The target was a zinc ribbon domain-containing protein from Coriobacteriia.

Target sequence: MNEITTEERLRIVEELNRTANDSLGGDSLQRALARITGAEDTSWRGVMRRVAELAYRPTTQVQVAPDGKYHCFACGHDGKTDPTCGLNYCEQCGAEVTN

Starting binder sequence: NPSIRRQILRAFMNMILNYIKNNMTGKLSPEQKREFERFSKIAKSGGPTRKAFLEFRKFAEKVLEQ

Predicted structure:
Amino acid sequence: MNEITTEERLRIVEELNRTANDSLGGDSLQRALARITGAEDTSWRGVMRRVAELAYRPTTQVQVAPDGKYHCFACGHDGKTDPTCGLNYCEQCGAEVTN
Amino acid sequence: NPSIRRQILRAFMNMILNYIKNNMTGKLSPEQKREFERFSKIAKSGGPTRKAFLEFRKFAEKVLEQ
Repeated sequence: MNEITTEERLRIVEELNRTANDSLGGDSLQRALARITGAEDTSWRGVMRRVAELAYRPTTQVQVAPDGKYHCFACGHDGKTDPTCGLNYCEQCGAEVTN
Repeated sequence: NPSIRRQILRAFMNMILNYIKNNMTGKLSPEQKREFERFSKIAKSGGPTRKAFLEFRKFAEKVLEQ
């Protein structure tokens, strides 16, 4: 699953706001929301789940070795950080480190 | 503090709230009108918390189904 970038999130916000101020142009509310957010499940529940995915960064736990190497348990990435500064995000998937 | 999170939730709420405002205002119960006004204020003030968004989802589902 591809990481959703901050730029893509902002683009979606701009489109939602634009569409809220304009006519839906014959689209149902649900179809417009699914299309703008990219929901694969276009049901109301699917749209709501997709919005939660867009809004909330996933979390992960990592093990950071003394030499700064780490492993992200969410996506499997092996990376390197400054062990004295800590790690806030996995550099590959963007998940927030919670441990 | 993740301002993008609130921006996303706010924009989503605004689409639904504007739809309700334009198409369903006369169908809301007194309690639903109070909830509509509460969520409208949340959307104008920067968007919902996660808890408030879950409450909004339940409100919207009930209103949009009637």

Every structure and every effect on binding described here came from computation rather than experiment.

## Candidate 1: P48V

P48V, in a binder loop, was predicted to impair binding. The proline had no steady target contact, and valine only grazed target Y56. Elsewhere, contacts shifted: binder Y19 gained a hydrogen bond to the backbone of target G26, while binder N18 lost one to that of target A20. Proline's rigidity may have helped position the neighboring helices. The starting design remained the parent, the best design so far.

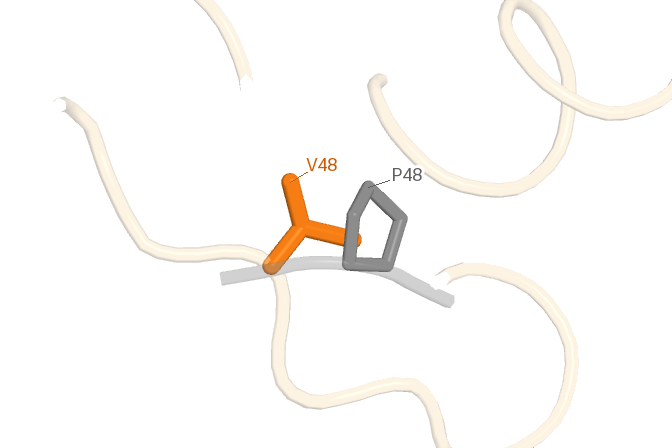
P48V, with no target residue close enough to draw; close-ups show old side chains in gray, new ones in orange and target residues in blue. Here and below, any dashes link polar atoms that lie close in one sampled model; some don't hold up in repeat predictions, and the text doesn't count them.

## Candidate 2: A11L and T49S

Together, A11L in helix 1 and T49S in the loop were expected to enhance affinity. Leucine kept alanine's contacts with target V13 and L16 and also reached N17, plausibly covering more of that helix. Where threonine had made no steady contact, S49 hydrogen-bonded through its backbone to target Y56. Either change could have been responsible, and both were carried forward.

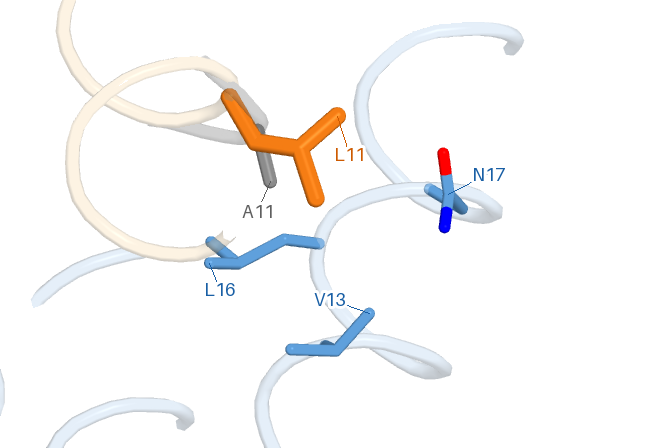
A11L beside target V13, L16 and N17.

## Candidate 3: Q7N and L64F

Combining Q7N in helix 1 with L64F in helix 3 was predicted to be severely damaging. Glutamine had rested against target V13, which the shorter asparagine scarcely reached. Phenylalanine met target W44, as leucine had. Lost reach at position 7 or awkward bulk at 64 might explain the result. Neither was kept.

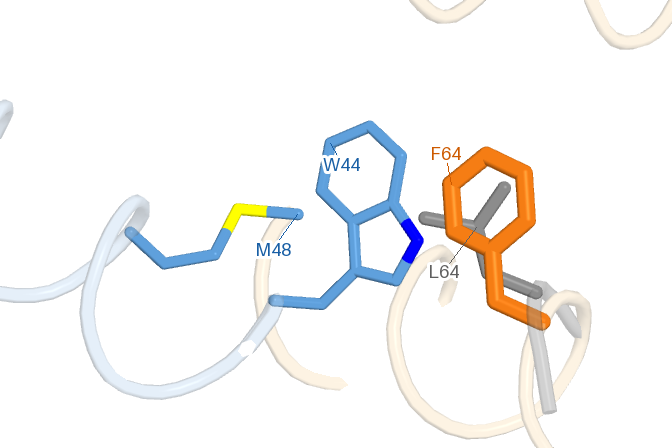
L64F near target W44 and M48.

## Candidate 4: I4L and L54A

The candidate carrying I4L and L54A was expected to be a stronger binder. In helix 1, leucine lay against target R9 and L10 just as isoleucine had, and position 54, in helix 3, had no steady target contact before or after. The contacts therefore did not explain the gain, although leucine and alanine both generally suit helices. This became the parent.

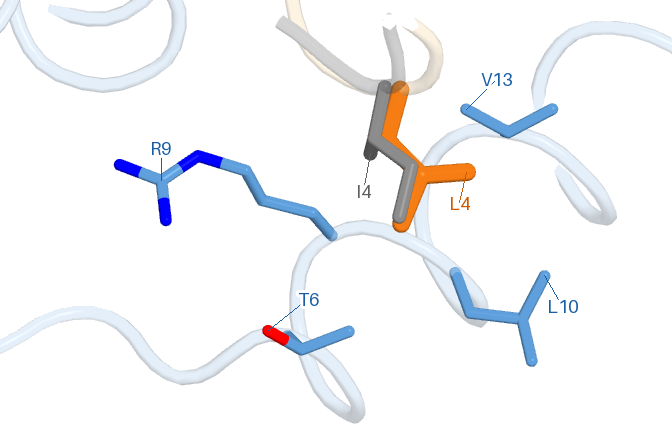
I4L among target T6, R9, L10 and V13.

## Candidate 5: Y19F

Y19F, in helix 1, was predicted to be tolerated, with little change in binding. Phenylalanine retained tyrosine's contacts with target G26 and L29 and added G25. The ring apparently sufficed against this glycine-rich patch without the hydroxyl. The parent kept its tyrosine.

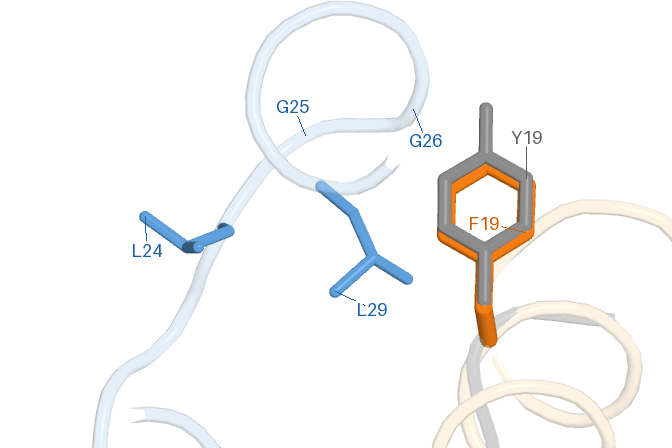
Y19F beside target L24, G25, G26 and L29.

## Candidate 6: L4Y and F12L

Introducing L4Y and F12L into helix 1 was computed to be highly unfavorable. No reliable binding pose emerged, so the new contacts were unknown. In the parent, L4 met target R9 and L10, while F12 sat against a hydrophobic cluster of target L33, V47, M48 and V51. Leucine may have underfilled that site, or tyrosine may have fitted poorly at position 4. Both were discarded.

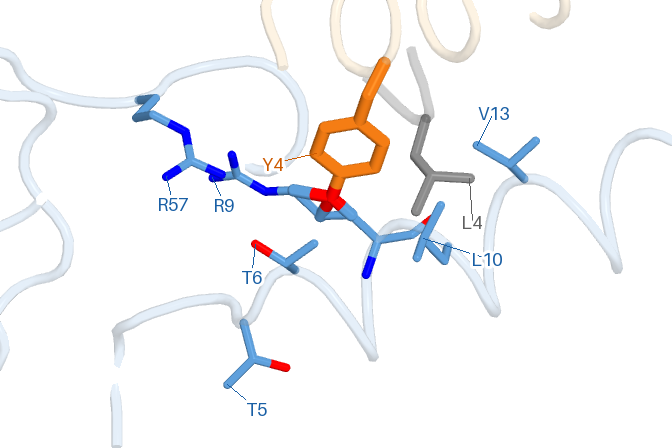
L4Y with nearby target residues, including T6, R9, L10 and V13.

## Candidate 7: E65G

Near the end of helix 3, E65G was expected to leave affinity about the same. Glutamate had only brushed target W44 and R45, and glycine made no steady contact. This peripheral side chain seemed to contribute little, despite the opposite charge nearby. The parent was unchanged.

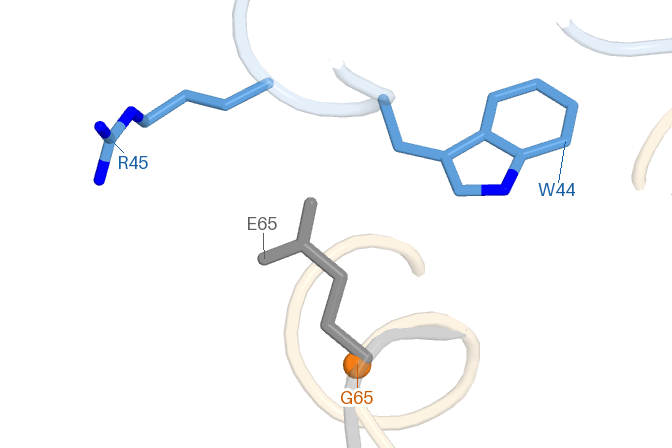
E65G near target W44 and R45.

## Candidate 8: L4I and I8V

L4I with I8V was predicted to impair binding greatly, and the complex could not be modelled with confidence. The parent's L4 had contacted target R9 and L10, and its I8 had spanned target R9, I12, V13 and L16. Because earlier designs had docked with isoleucine at position 4, suspicion fell more on shortening position 8, though that was not tested alone. The pair was dropped.

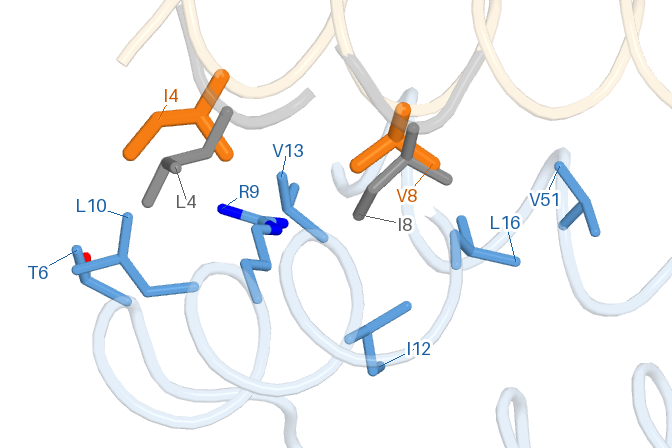
I8V and L4I with target residues including R9, L10, I12, V13 and L16.

## Candidate 9: L9N and F56V

A much weaker binder was expected from L9N in helix 1 plus F56V in helix 3. Binder L9 had touched target A55 and Y56, but the polar asparagine retained only A55. Valine lost phenylalanine's contact with target M48. The backbone hydrogen bonds from binder P48 and S49 to target Y56 also disappeared, and new contacts elsewhere apparently did not compensate. The parent stood.

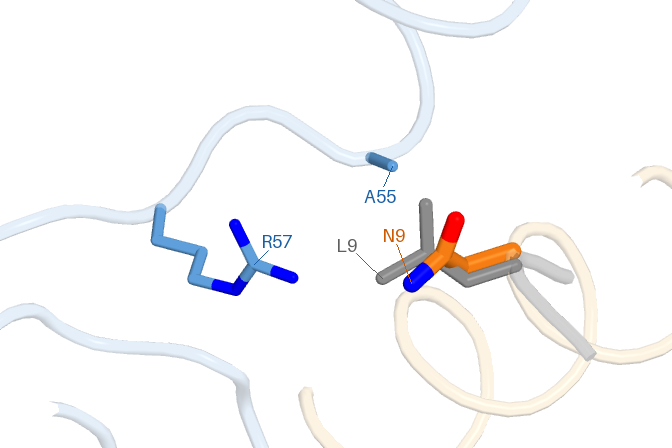
L9N near target A55 and R57, with the old binder laid onto the new pose.

## Candidate 10: L4Y and R5M

Pairing L4Y with R5M in helix 1 was expected to reduce affinity sharply. Locally, little looked amiss: tyrosine added target T6 to leucine's contacts with R9 and L10, and methionine kept arginine's contacts with target R9 and A55 while removing a positive charge beside R9. However, binder L9, P48 and S49 all lost their interactions with target Y56, which may have outweighed those gains. Neither substitution was retained.

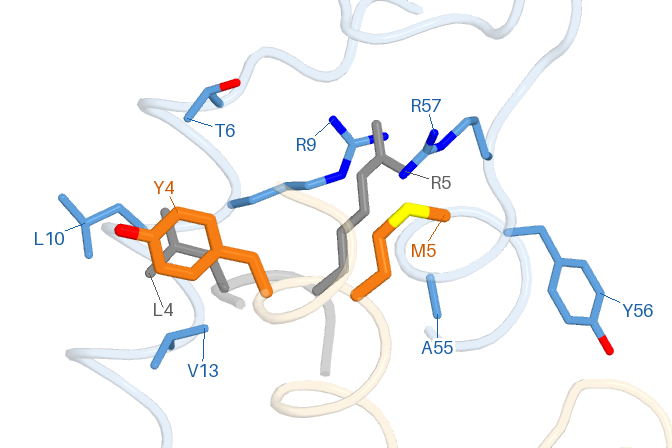
R5M and L4Y with target residues including T6, R9, L10, A55 and Y56.

## Candidate 11: R57S

R57S, in helix 3, was predicted to be advantageous. The binder's arginine had contacted target M48 and R49, placing two positive charges close together. Serine still touched M48 but no longer met R49, so relief of repulsion was a likely explanation. Here the gain could be assigned to a single substitution, which passed into the new parent.

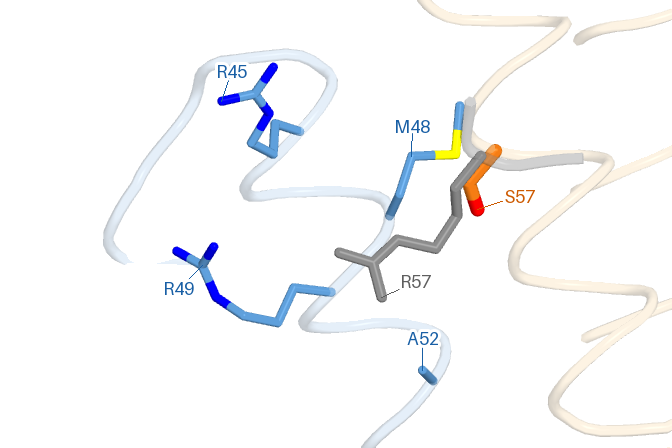
R57S facing target R45, M48, R49 and A52.

## Candidate 12: F53W and S57I

Two helix 3 substitutions, F53W and S57I, were together computed to be strongly unfavorable. The candidate had no dependable pose. In the parent, F53 fitted against target V51, A52 and Y56, and S57 against M48. Enlarging both side chains may have crowded this face of the helix, although the new contacts could not be assessed. The parent was retained.

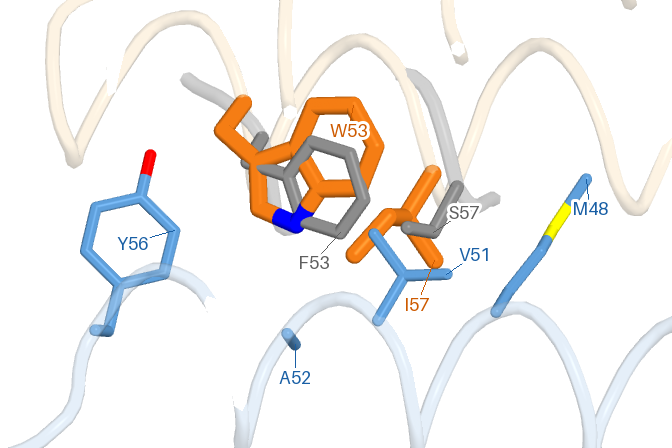
F53W and S57I with target M48, V51, A52 and Y56.

## Candidate 13: L9M and F12R

The helix 1 pair L9M and F12R was predicted to be very damaging, and the binder's placement was uncertain. L9 had lain against target A55 and Y56, and F12 against target L33, V47, M48 and V51. Burying a charge among those nonpolar side chains would be costly, making F12R the likelier cause, though L9M could not be excluded. Neither went forward.

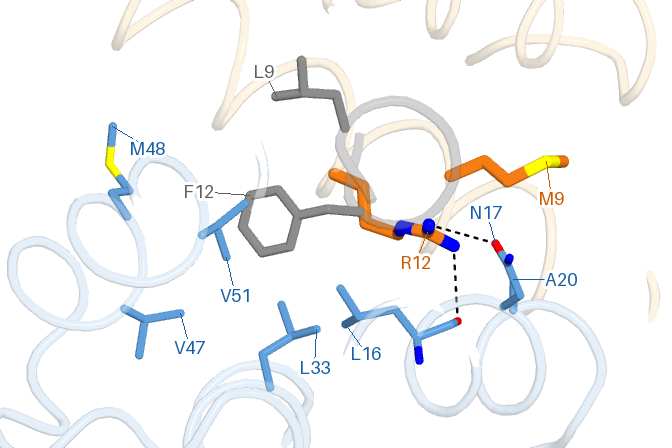
F12R and L9M with target residues including L33, V47, M48 and V51.

## Candidate 14: M15S

Binding was predicted to be essentially unchanged by M15S in helix 1. Methionine had contacted target L16, T19, A20 and L33, whereas serine only skimmed A20 and L29. The contacts did not explain this tolerance, a reminder that a well-connected residue need not be essential. Methionine stayed in the parent.

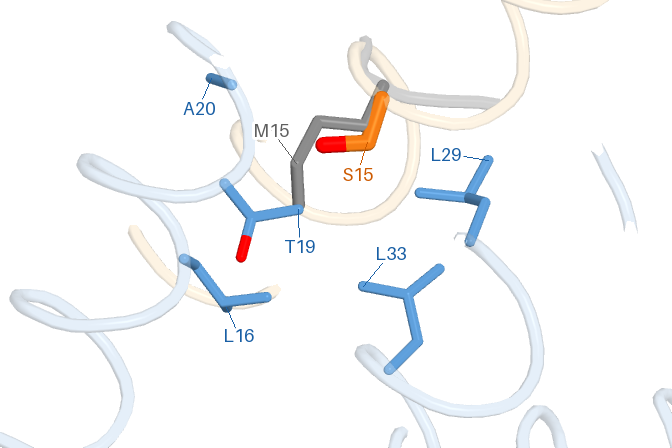
M15S among target L16, T19, A20, L29 and L33.

## Candidate 15: R5E and F56M

With R5E and F56M, the candidate was expected to be a far weaker binder. Glutamate kept arginine's contacts with target R9 and A55 and replaced repulsion with salt bridges to target R9 and R57. Yet methionine lost phenylalanine's contact with target M48, and binder L9, P48 and S49 again let go of target Y56. Better charge pairing apparently could not offset those losses, and the pair was set aside.

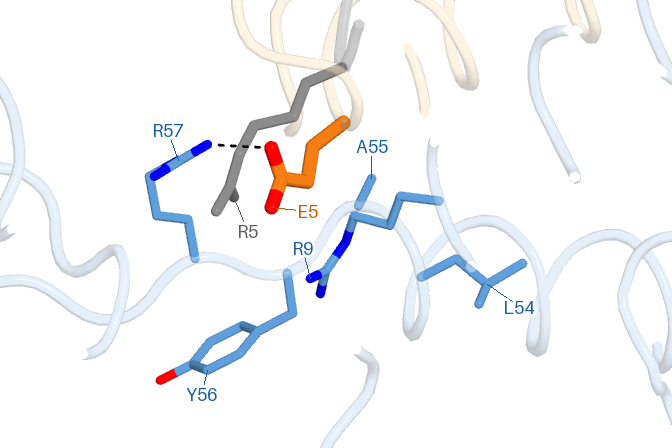
R5E near target R9, A55, Y56 and R57, with the old binder laid onto the new pose.

## Candidate 16: F53M and E61H

F53M and E61H, both in helix 3, were predicted to impair binding substantially. Methionine held on to target Y56 but exchanged the ring's contacts with V51 and A52 for M48. Histidine lay against target W44, giving up glutamate's salt bridge with R45. Several helix 1 contacts also shifted. Losing either the ring or the charge pair could have mattered, and the parent kept both.

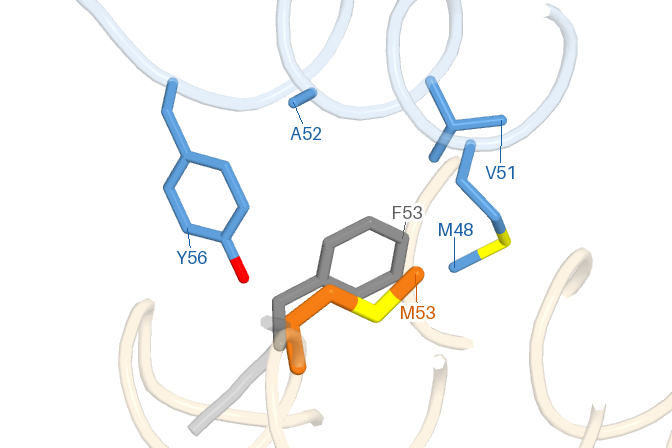
F53M beside target M48, V51, A52 and Y56.

## Candidate 17: L4Q and I8L

A large reduction in affinity was expected for L4Q combined with I8L. Glutamine retained target R9 but lost L10. At position 8, leucine kept target V13 but traded R9, I12 and L16 for L54 and A55, suggesting that side-chain shape mattered even at equal size. Binder R50 also lost its salt bridge with target E96. Both substitutions were discarded.

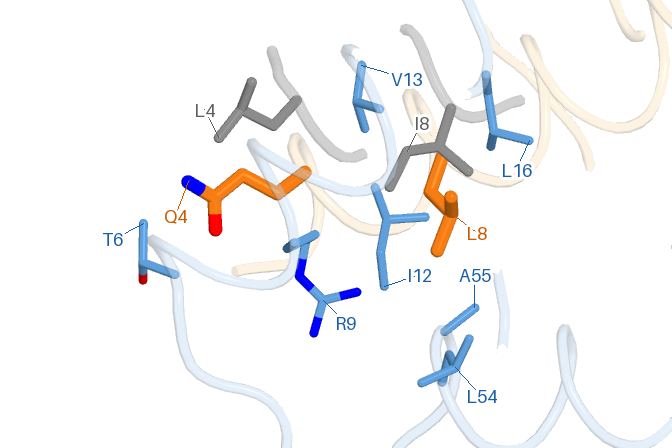
I8L and L4Q with target residues including R9, I12, V13, L16, L54 and A55.

## Candidate 18: L11I and F53I

L11I together with F53I was computed to be markedly unfavorable. Of leucine's three target partners, V13, L16 and N17, I11 retained only L16. I53 made no steady contact where phenylalanine had met target V51, A52 and Y56, and binder S49 lost its backbone hydrogen bond to Y56. Branching close to the backbone may have left both isoleucines short of the target. The parent was unchanged.

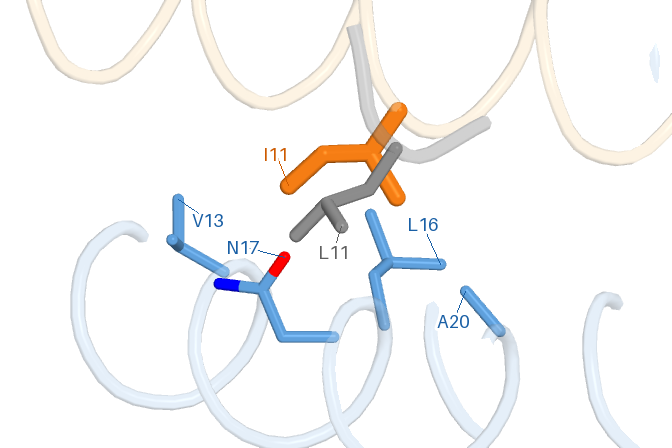
L11I beside target V13, L16, N17 and A20.

## The final design

The best design overall was candidate 11, carrying I4L, A11L, T49S, L54A and R57S. It had a confidently modelled interface and was expected to be a much stronger binder than the starting design.

Final binder sequence: NPSLRRQILRLFMNMILNYIKNNMTGKLSPEQKREFERFSKIAKSGGPSRKAFAEFSKFAEKVLEQ

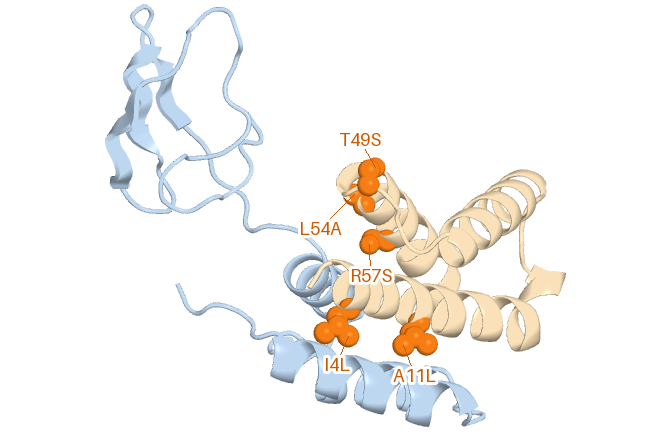
The final complex, with the target in pale blue, the binder in pale orange and side chains that differ from the start as orange spheres.

## What the target wants from a binder

The predictions favored a nonpolar face on binder helix 1: L4, I8 and L11 along the target helix from R9 to N17, F12 against target L33, V47, M48 and V51, and L9 against target A55 and Y56. On helix 3, they favored phenylalanines at 53 and 56, covering target M48, V51, A52 and Y56. Most of these preferences came from paired substitutions, so individual contributions remained uncertain.

They also favored proline at binder position 48, backbone hydrogen bonds from binder 48 and 49 to target Y56, and a small, uncharged serine at binder 57. The best design retained salt bridges from binder R50 to target E96 and from binder E61 to target R45. Binder positions 15, 19 and 65 each tolerated the one substitution tried.

The predictions argued against positive charge beside target R49, charge in the hydrophobic site of binder F12, and resizing or reshaping the central nonpolar side chains. They also disfavored changes that loosened the hold on target Y56, even when attractive new contacts formed elsewhere.